The target was a helix-turn-helix domain containing protein from Erysipelotrichales.

Target sequence: MSKTNKIKSLLALKGVKSVDYTYALGLSRPQALNTKYSRDAFSGDDLIRLAELTGTRLAFIDPRTREPLVLFEADDVKPKDTDD

Starting nanobody, numbered sequentially along the chain: EVQLVESGGGVVQPGGSLRLSCVASRILSKHSIMAWYRQTPGNQRDWLATIFPGSGPAYADSVKGRFTVSRDNAKNTVYLQMNSLRPEDTALYYCRDTPRGYWGQGTLVTVSS

Backbone model:
Amino acid sequence: MSKTNKIKSLLALKGVKSVDYTYALGLSRPQALNTKYSRDAFSGDDLIRLAELTGTRLAFIDPRTREPLVLFEADDVKPKDTDD
Amino acid sequence: EVQLVESGGGVVQPGGSLRLSCVASRILSKHSIMAWYRQTPGNQRDWLATIFPGSGPAYADSVKGRFTVSRDNAKNTVYLQMNSLRPEDTALYYCRDTPRGYWGQGTLVTVSS
Repeated sequence: MSKTNKIKSLLALKGVKSVDYTYALGLSRPQALNTKYSRDAFSGDDLIRLAELTGTRLAFIDPRTREPLVLFEADDVKPKDTDD
Repeated sequence: EVQLVESGGGVVQPGGSLRLSCVASRILSKHSIMAWYRQTPGNQRDWLATIFPGSGPAYADSVKGRFTVSRDNAKNTVYLQMNSLRPEDTALYYCRDTPRGYWGQGTLVTVSS
């Protein structure tokens, strides 16, 4: 199962349309997200934005205990217009 | 730089209502995703609600049915209507421009008898 399929599944589960993921990534056109989908090309920042968008948290989980070891938060992605 | 200014906080009794406002200093894109968070001292900000351009609004389970997010694009403003307030809703409330990553300064809500 690709990252794209997992991302689309999370969006569907949380009732969030892909067009809003386009906007969350700072992309102006849906085609830019479709390109990322087709290439299965998502950065860590893209996944952190996805987590914020869906009301979830990006984490590394201990597979034995199932406890989160490291959680990412929205502020781990730097603001886009820092040079205003 | 987009500045976000929250207002409408105050002191209310349990069961009361407040409407918070978040005004942006620049016209936000109609494609902007806006969210409300709250924070108590020593804790991380908790996500509460998001208003999307394309999707219906989303809510955290703790506020679903009591809080409503809405948007007035003509006034460049996002609202959080808070009903049936409880003491555990006491917090500093922030709005956020997701994805640009901007936060407001916060508005304090105190719910106490």

All structures and effects on binding below were computational judgments of a modelled interface, not measurements.

The first round swapped the binder's Phe52 and Tyr102 to Asp, and its predicted hold on the target loosened greatly. Phe52, in CDR2, had rested against the target's Val16, Asp20 and Leu53, and Tyr102, in CDR3, against its Asp81. The variant could not be placed reliably. Both swaps put a negative charge near an acidic residue, so either could have been responsible.

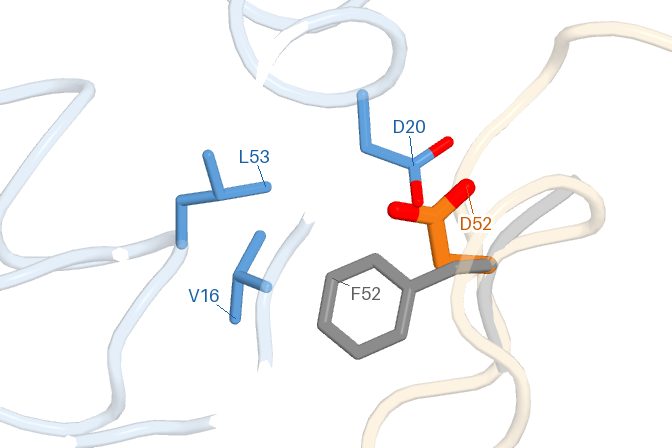
Phe52 to Asp, overlaid on the parent's pose by target Val16, Asp20 and Leu53, with the old side chain gray, the new one orange and the target's residues blue. The close-ups each come from a single predicted structure, whose polar contacts are dashed; a bond that most other predictions lack is treated as absent in the text.

Changing Ser55 and Thr98 to Asp gave a design predicted to bind far worse than the parent. Ser55, in CDR2, had hydrogen-bonded to the target's Asp20 and the backbone of its Lys17, and Thr98, in CDR3, to its Glu52. No dependable pose emerged. Replacing hydroxyl donors with carboxylates probably turned attraction into repulsion.

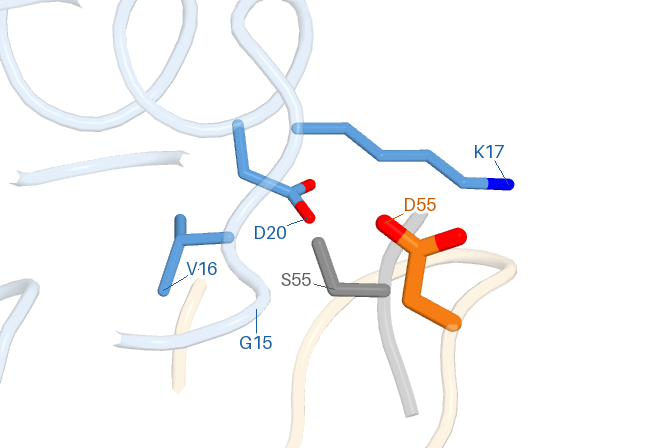
Ser55 to Asp, overlaid on the parent's pose by target Lys17 and Asp20.

Introduced into the parent, Pro99 to Trp impaired predicted binding. This CDR3 proline had lain against Tyr23 and Ala24 on a target helix, with its backbone hydrogen-bonded to the target's Arg49. The variant's position was uncertain, and the indole may have been too bulky for the site.

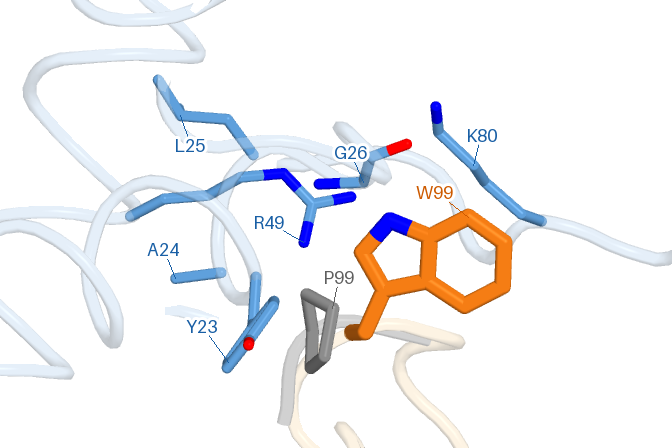
Pro99 to Trp near target Tyr23, Ala24 and Arg49.

The Ile33 to Phe variant had a much looser predicted grip than before. Ile33, in CDR1, had nestled among the target's Asp20, Tyr23, Ala24 and Leu53. No reliable pose remained despite the similar hydrophobicity, which suggested that shape mattered here.

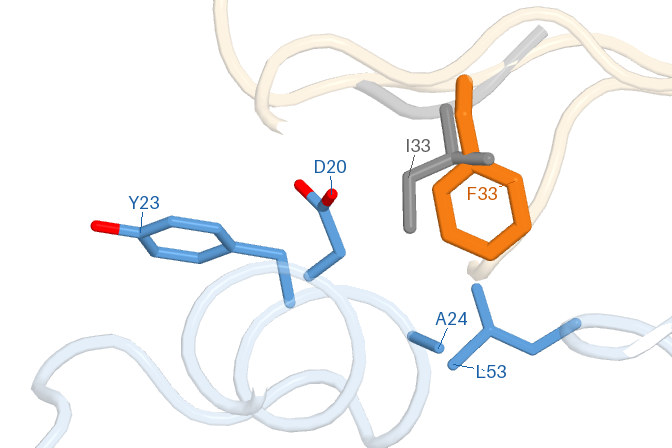
Ile33 to Phe among target Asp20, Tyr23, Ala24 and Leu53.

With Phe52 to Leu and Ser55 to Glu, the modelled hold weakened sharply. Leucine offered less surface than the ring to the target's Val16 and Leu53, while glutamate brought a like charge toward Asp20, the serine's former partner. The complex was too uncertain to show which mattered more.

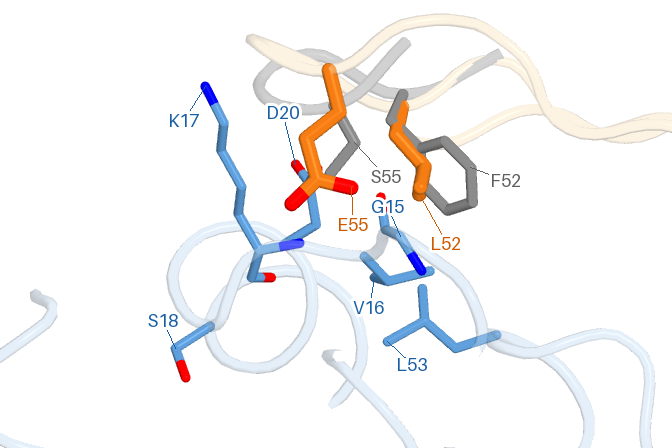
Phe52 to Leu and Ser55 to Glu, overlaid on the parent's pose by target Val16, Lys17, Asp20 and Leu53.

The next round paired Gly54 to His with Thr98 to Leu, and predicted binding was better than the parent's. In CDR2, His54 kept the glycine's backbone hydrogen bonds to the target's Lys17 and Asp20 and added packing against Val19 and Asp20. Leu98 gave up the threonine's hydrogen bond to the target's Glu52 but stayed against it and also reached Leu53. The binder's Pro53 shifted its contact from Tyr23 to Asp20. Extra buried surface probably helped, though neither swap could be credited alone, and the variant became the parent.

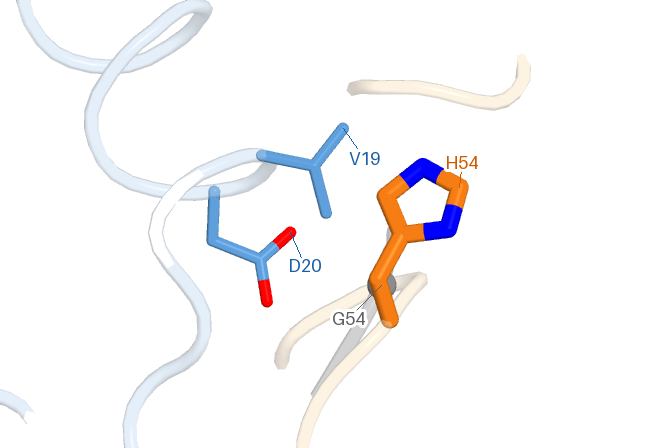
Gly54 to His beside target Val19 and Asp20.

Together, Ile33 to Pro and Phe52 to Trp severely impaired predicted binding. Both original residues had touched the target's Asp20 and Leu53, and the variant found no convincing pose. Proline could have distorted the backbone, or tryptophan could have crowded the shared patch.

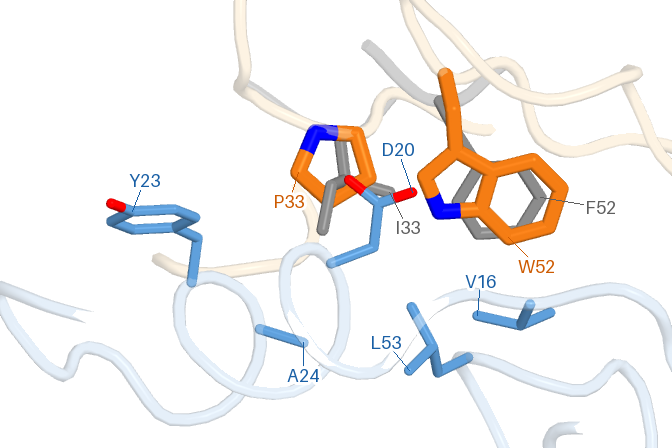
Ile33 to Pro and Phe52 to Trp, overlaid on the parent's pose by target Val16, Asp20, Ala24 and Leu53.

The Pro99 to Ile variant was predicted to grip more tightly than before. In this parent the proline touched only the target's Tyr23, and isoleucine did the same, so the contacts did not explain the gain. A medium-sized aliphatic group may have fitted against the ring better than either proline or the bulky tryptophan. Ile99 was carried forward.

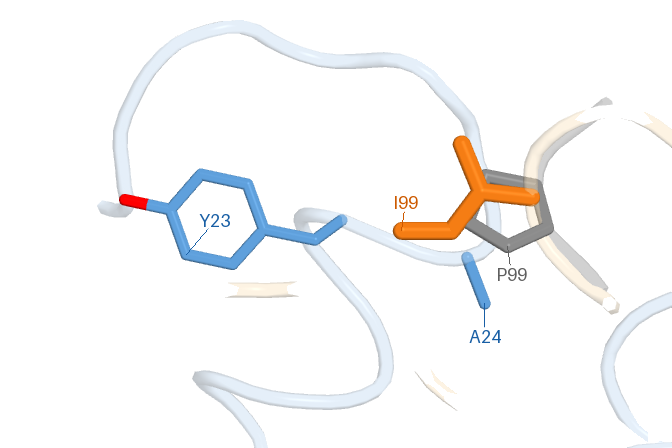
Pro99 to Ile beside target Tyr23 and Ala24.

With Gly56 to Lys, the predicted hold was essentially unchanged. This CDR2 glycine had only grazed the target's Gly15, and lysine found no lasting partner, presumably because it lay at the rim of the interface. The parent was retained.

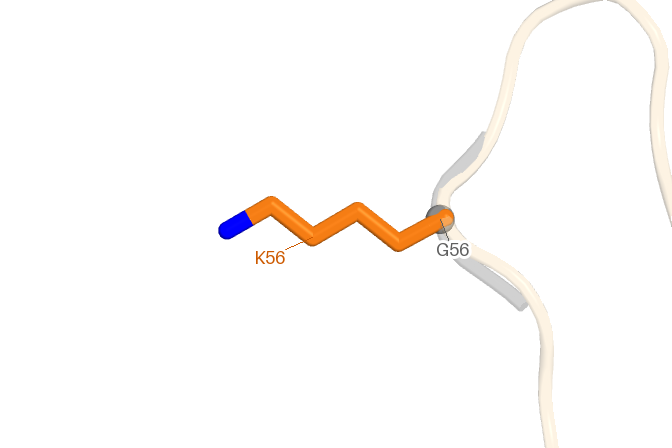
Gly56 to Lys, with no target residue close enough to be drawn.

Combining Ser55 to Asp with Leu98 to Phe produced far worse predicted binding than the parent's, with no trustworthy pose. Aspartate again threatened the serine's hydrogen bonds to the target's Lys17 and Asp20. Phenylalanine might also have been too large for the leucine's place against Glu52 and Leu53, but its effect could not be separated.

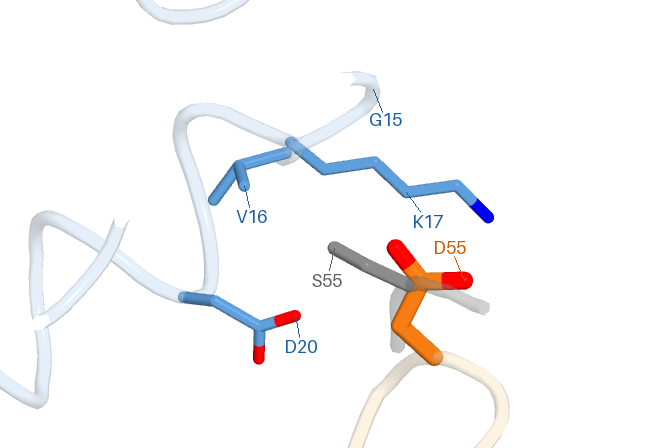
Ser55 to Asp near target Gly15, Val16, Lys17 and Asp20.

On its own, Ile33 to Trp greatly impaired modelled binding. The isoleucine had fitted against the target's Asp20, Ala24 and Leu53, whereas the variant could not be positioned with confidence. As with phenylalanine, an aromatic ring appeared to overfill the space.

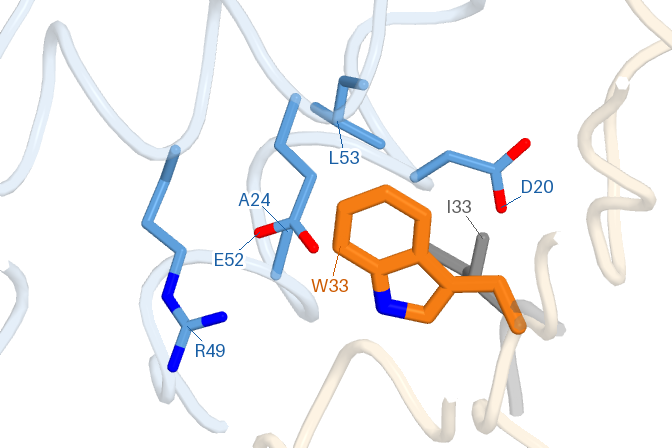
Ile33 to Trp among target Asp20, Ala24, Glu52 and Leu53.

The variant carrying Pro53 to Ser and Gly101 to Glu had a tighter predicted grip than before. In CDR2, Ser53 only brushed the target's Asp20, against which the proline had rested. In CDR3, where glycine had made no steady contact, Glu101 formed a salt bridge with the target's Arg49, lay along Lys80 and hydrogen-bonded to its backbone. The backbones of the binder's Leu98 and Ile99 also gained hydrogen bonds to Lys80, while His54 lost its bond to Lys17 and the binder's Arg96 its salt bridge to Asp75. Placing an acid beside basic residues was the likeliest source of the gain, although it was never tried alone. Both swaps entered the parent.

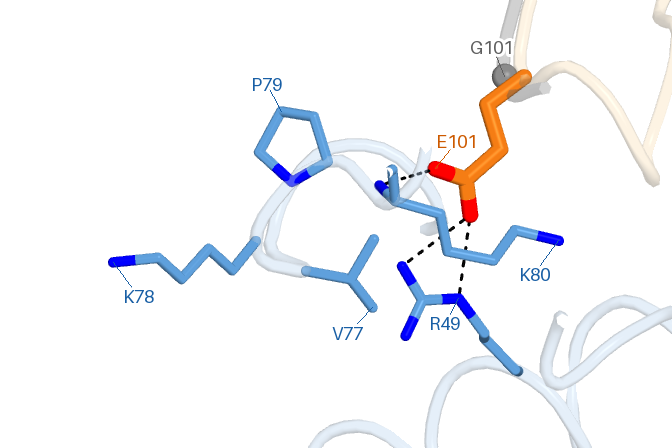
Gly101 to Glu beside target Arg49 and Lys80.

With Ser55 to Asn, the computed hold slackened greatly. Asparagine lost the serine's hydrogen bonds to the target's Asp20 and Lys17 backbone, instead bonding to the Gly15 backbone and leaning on Lys17. The hydrogen bonds from the binder's Leu98, Ile99 and Glu101 to Lys80 also disappeared. Because this swap was single and neutral, it suggested that the site needed serine's small size and hydroxyl geometry, beyond simply avoiding negative charge.

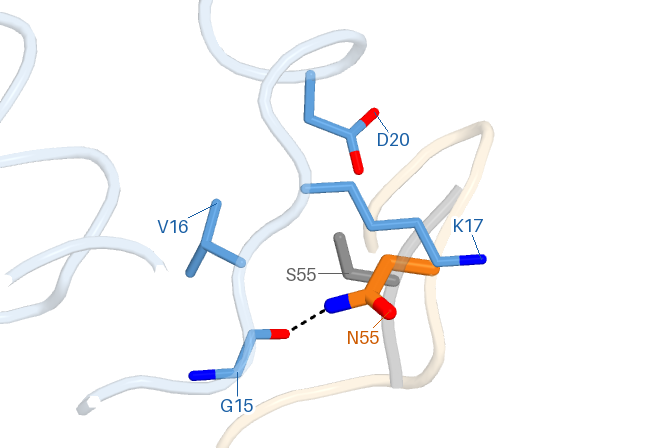
Ser55 to Asn near target Gly15, Lys17 and Asp20.

A round with Arg100 to Gln and Tyr102 to His gave predicted binding about equal to the parent's. In this background neither CDR3 position touched the target steadily, before or after, which probably explained the tolerance. The binder's Glu101 lost its hydrogen bond to the target's Lys80 backbone with no evident penalty. The swaps were not kept.

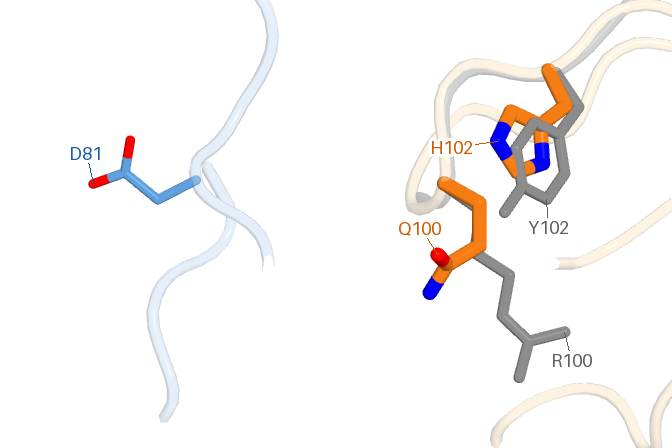
Arg100 to Gln and Tyr102 to His near target Asp81.

Placed in the parent, Phe52 to Gly was predicted to damage binding severely. It removed the ring that had covered the target's Val16, Asp20 and Leu53, and no credible pose remained. This swap isolated the position and indicated that the interface depended on that packing.

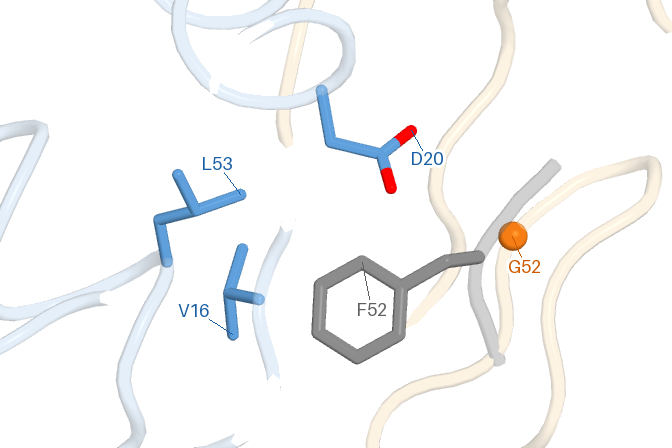
Phe52 to Gly, overlaid on the parent's pose by target Val16, Asp20 and Leu53.

The variant with His31 to Tyr and Ser55 to Arg had a far looser predicted grip than before and could not be placed reliably. His31, in CDR1, had lain against the target's Tyr23. Arginine offered a charge complementary to Asp20 but was probably too large for the serine's niche, although the tyrosine could also have contributed.

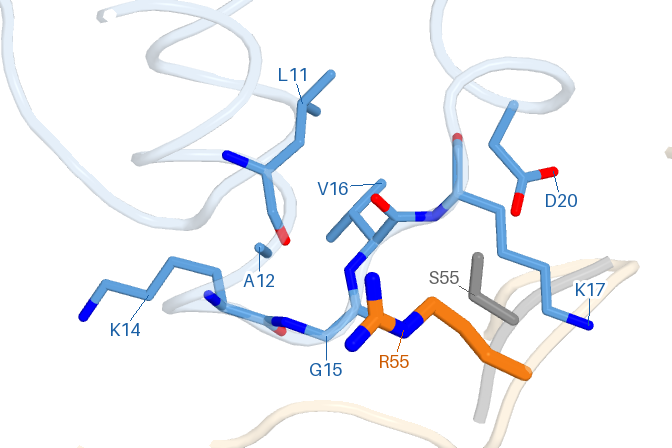
Ser55 to Arg, overlaid on the parent's pose by target Gly15, Lys17 and Asp20.

The best design overall carried Pro53 to Ser, Gly54 to His, Thr98 to Leu, Pro99 to Ile and Gly101 to Glu. It was predicted to bind far better than the starting nanobody, with a confidently modelled interface.

Final sequence: EVQLVESGGGVVQPGGSLRLSCVASRILSKHSIMAWYRQTPGNQRDWLATIFSHSGPAYADSVKGRFTVSRDNAKNTVYLQMNSLRPEDTALYYCRDLIREYWGQGTLVTVSS

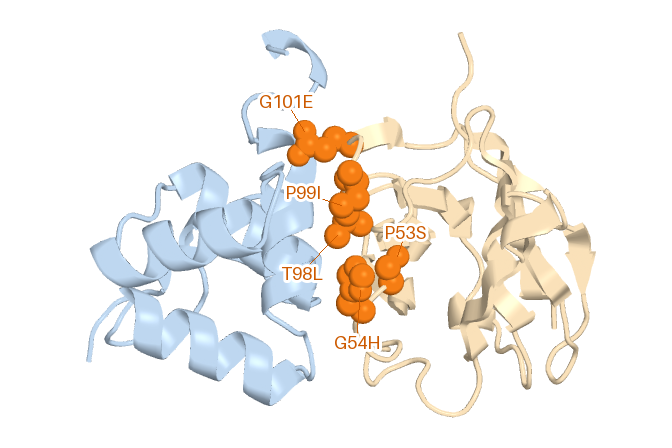
The final complex, with the target pale blue, the binder pale orange and the side chains that differ from the start as orange spheres.

The predictions favored a closely fitted core around the target's Val16, Asp20 and Leu53, with a compact branched side chain at binder position 33, a phenyl ring at 52 and a small hydroxyl at 55. Around it, they favored Ile99 against the target's Tyr23 and, as members of paired swaps, His54 against Val19, Leu98 against Glu52 and Leu53, and an acid at 101 facing Arg49 and Lys80. The binder's Tyr37 and Arg96 engaged the target's Glu52, and its Arg45 and Trp103 engaged Asp75, but these were never varied. Binder positions 56, 100 and 102 tolerated the swaps tried while they lay clear of the target.

The predictions disfavored aromatic bulk at 33, tryptophan at 99, loss of the ring at 52 and every replacement tried for Ser55. Designs that added acids beside the target's Asp20 or Glu52 also fared poorly, so negative charge appeared best reserved for the basic patch at Arg49 and Lys80.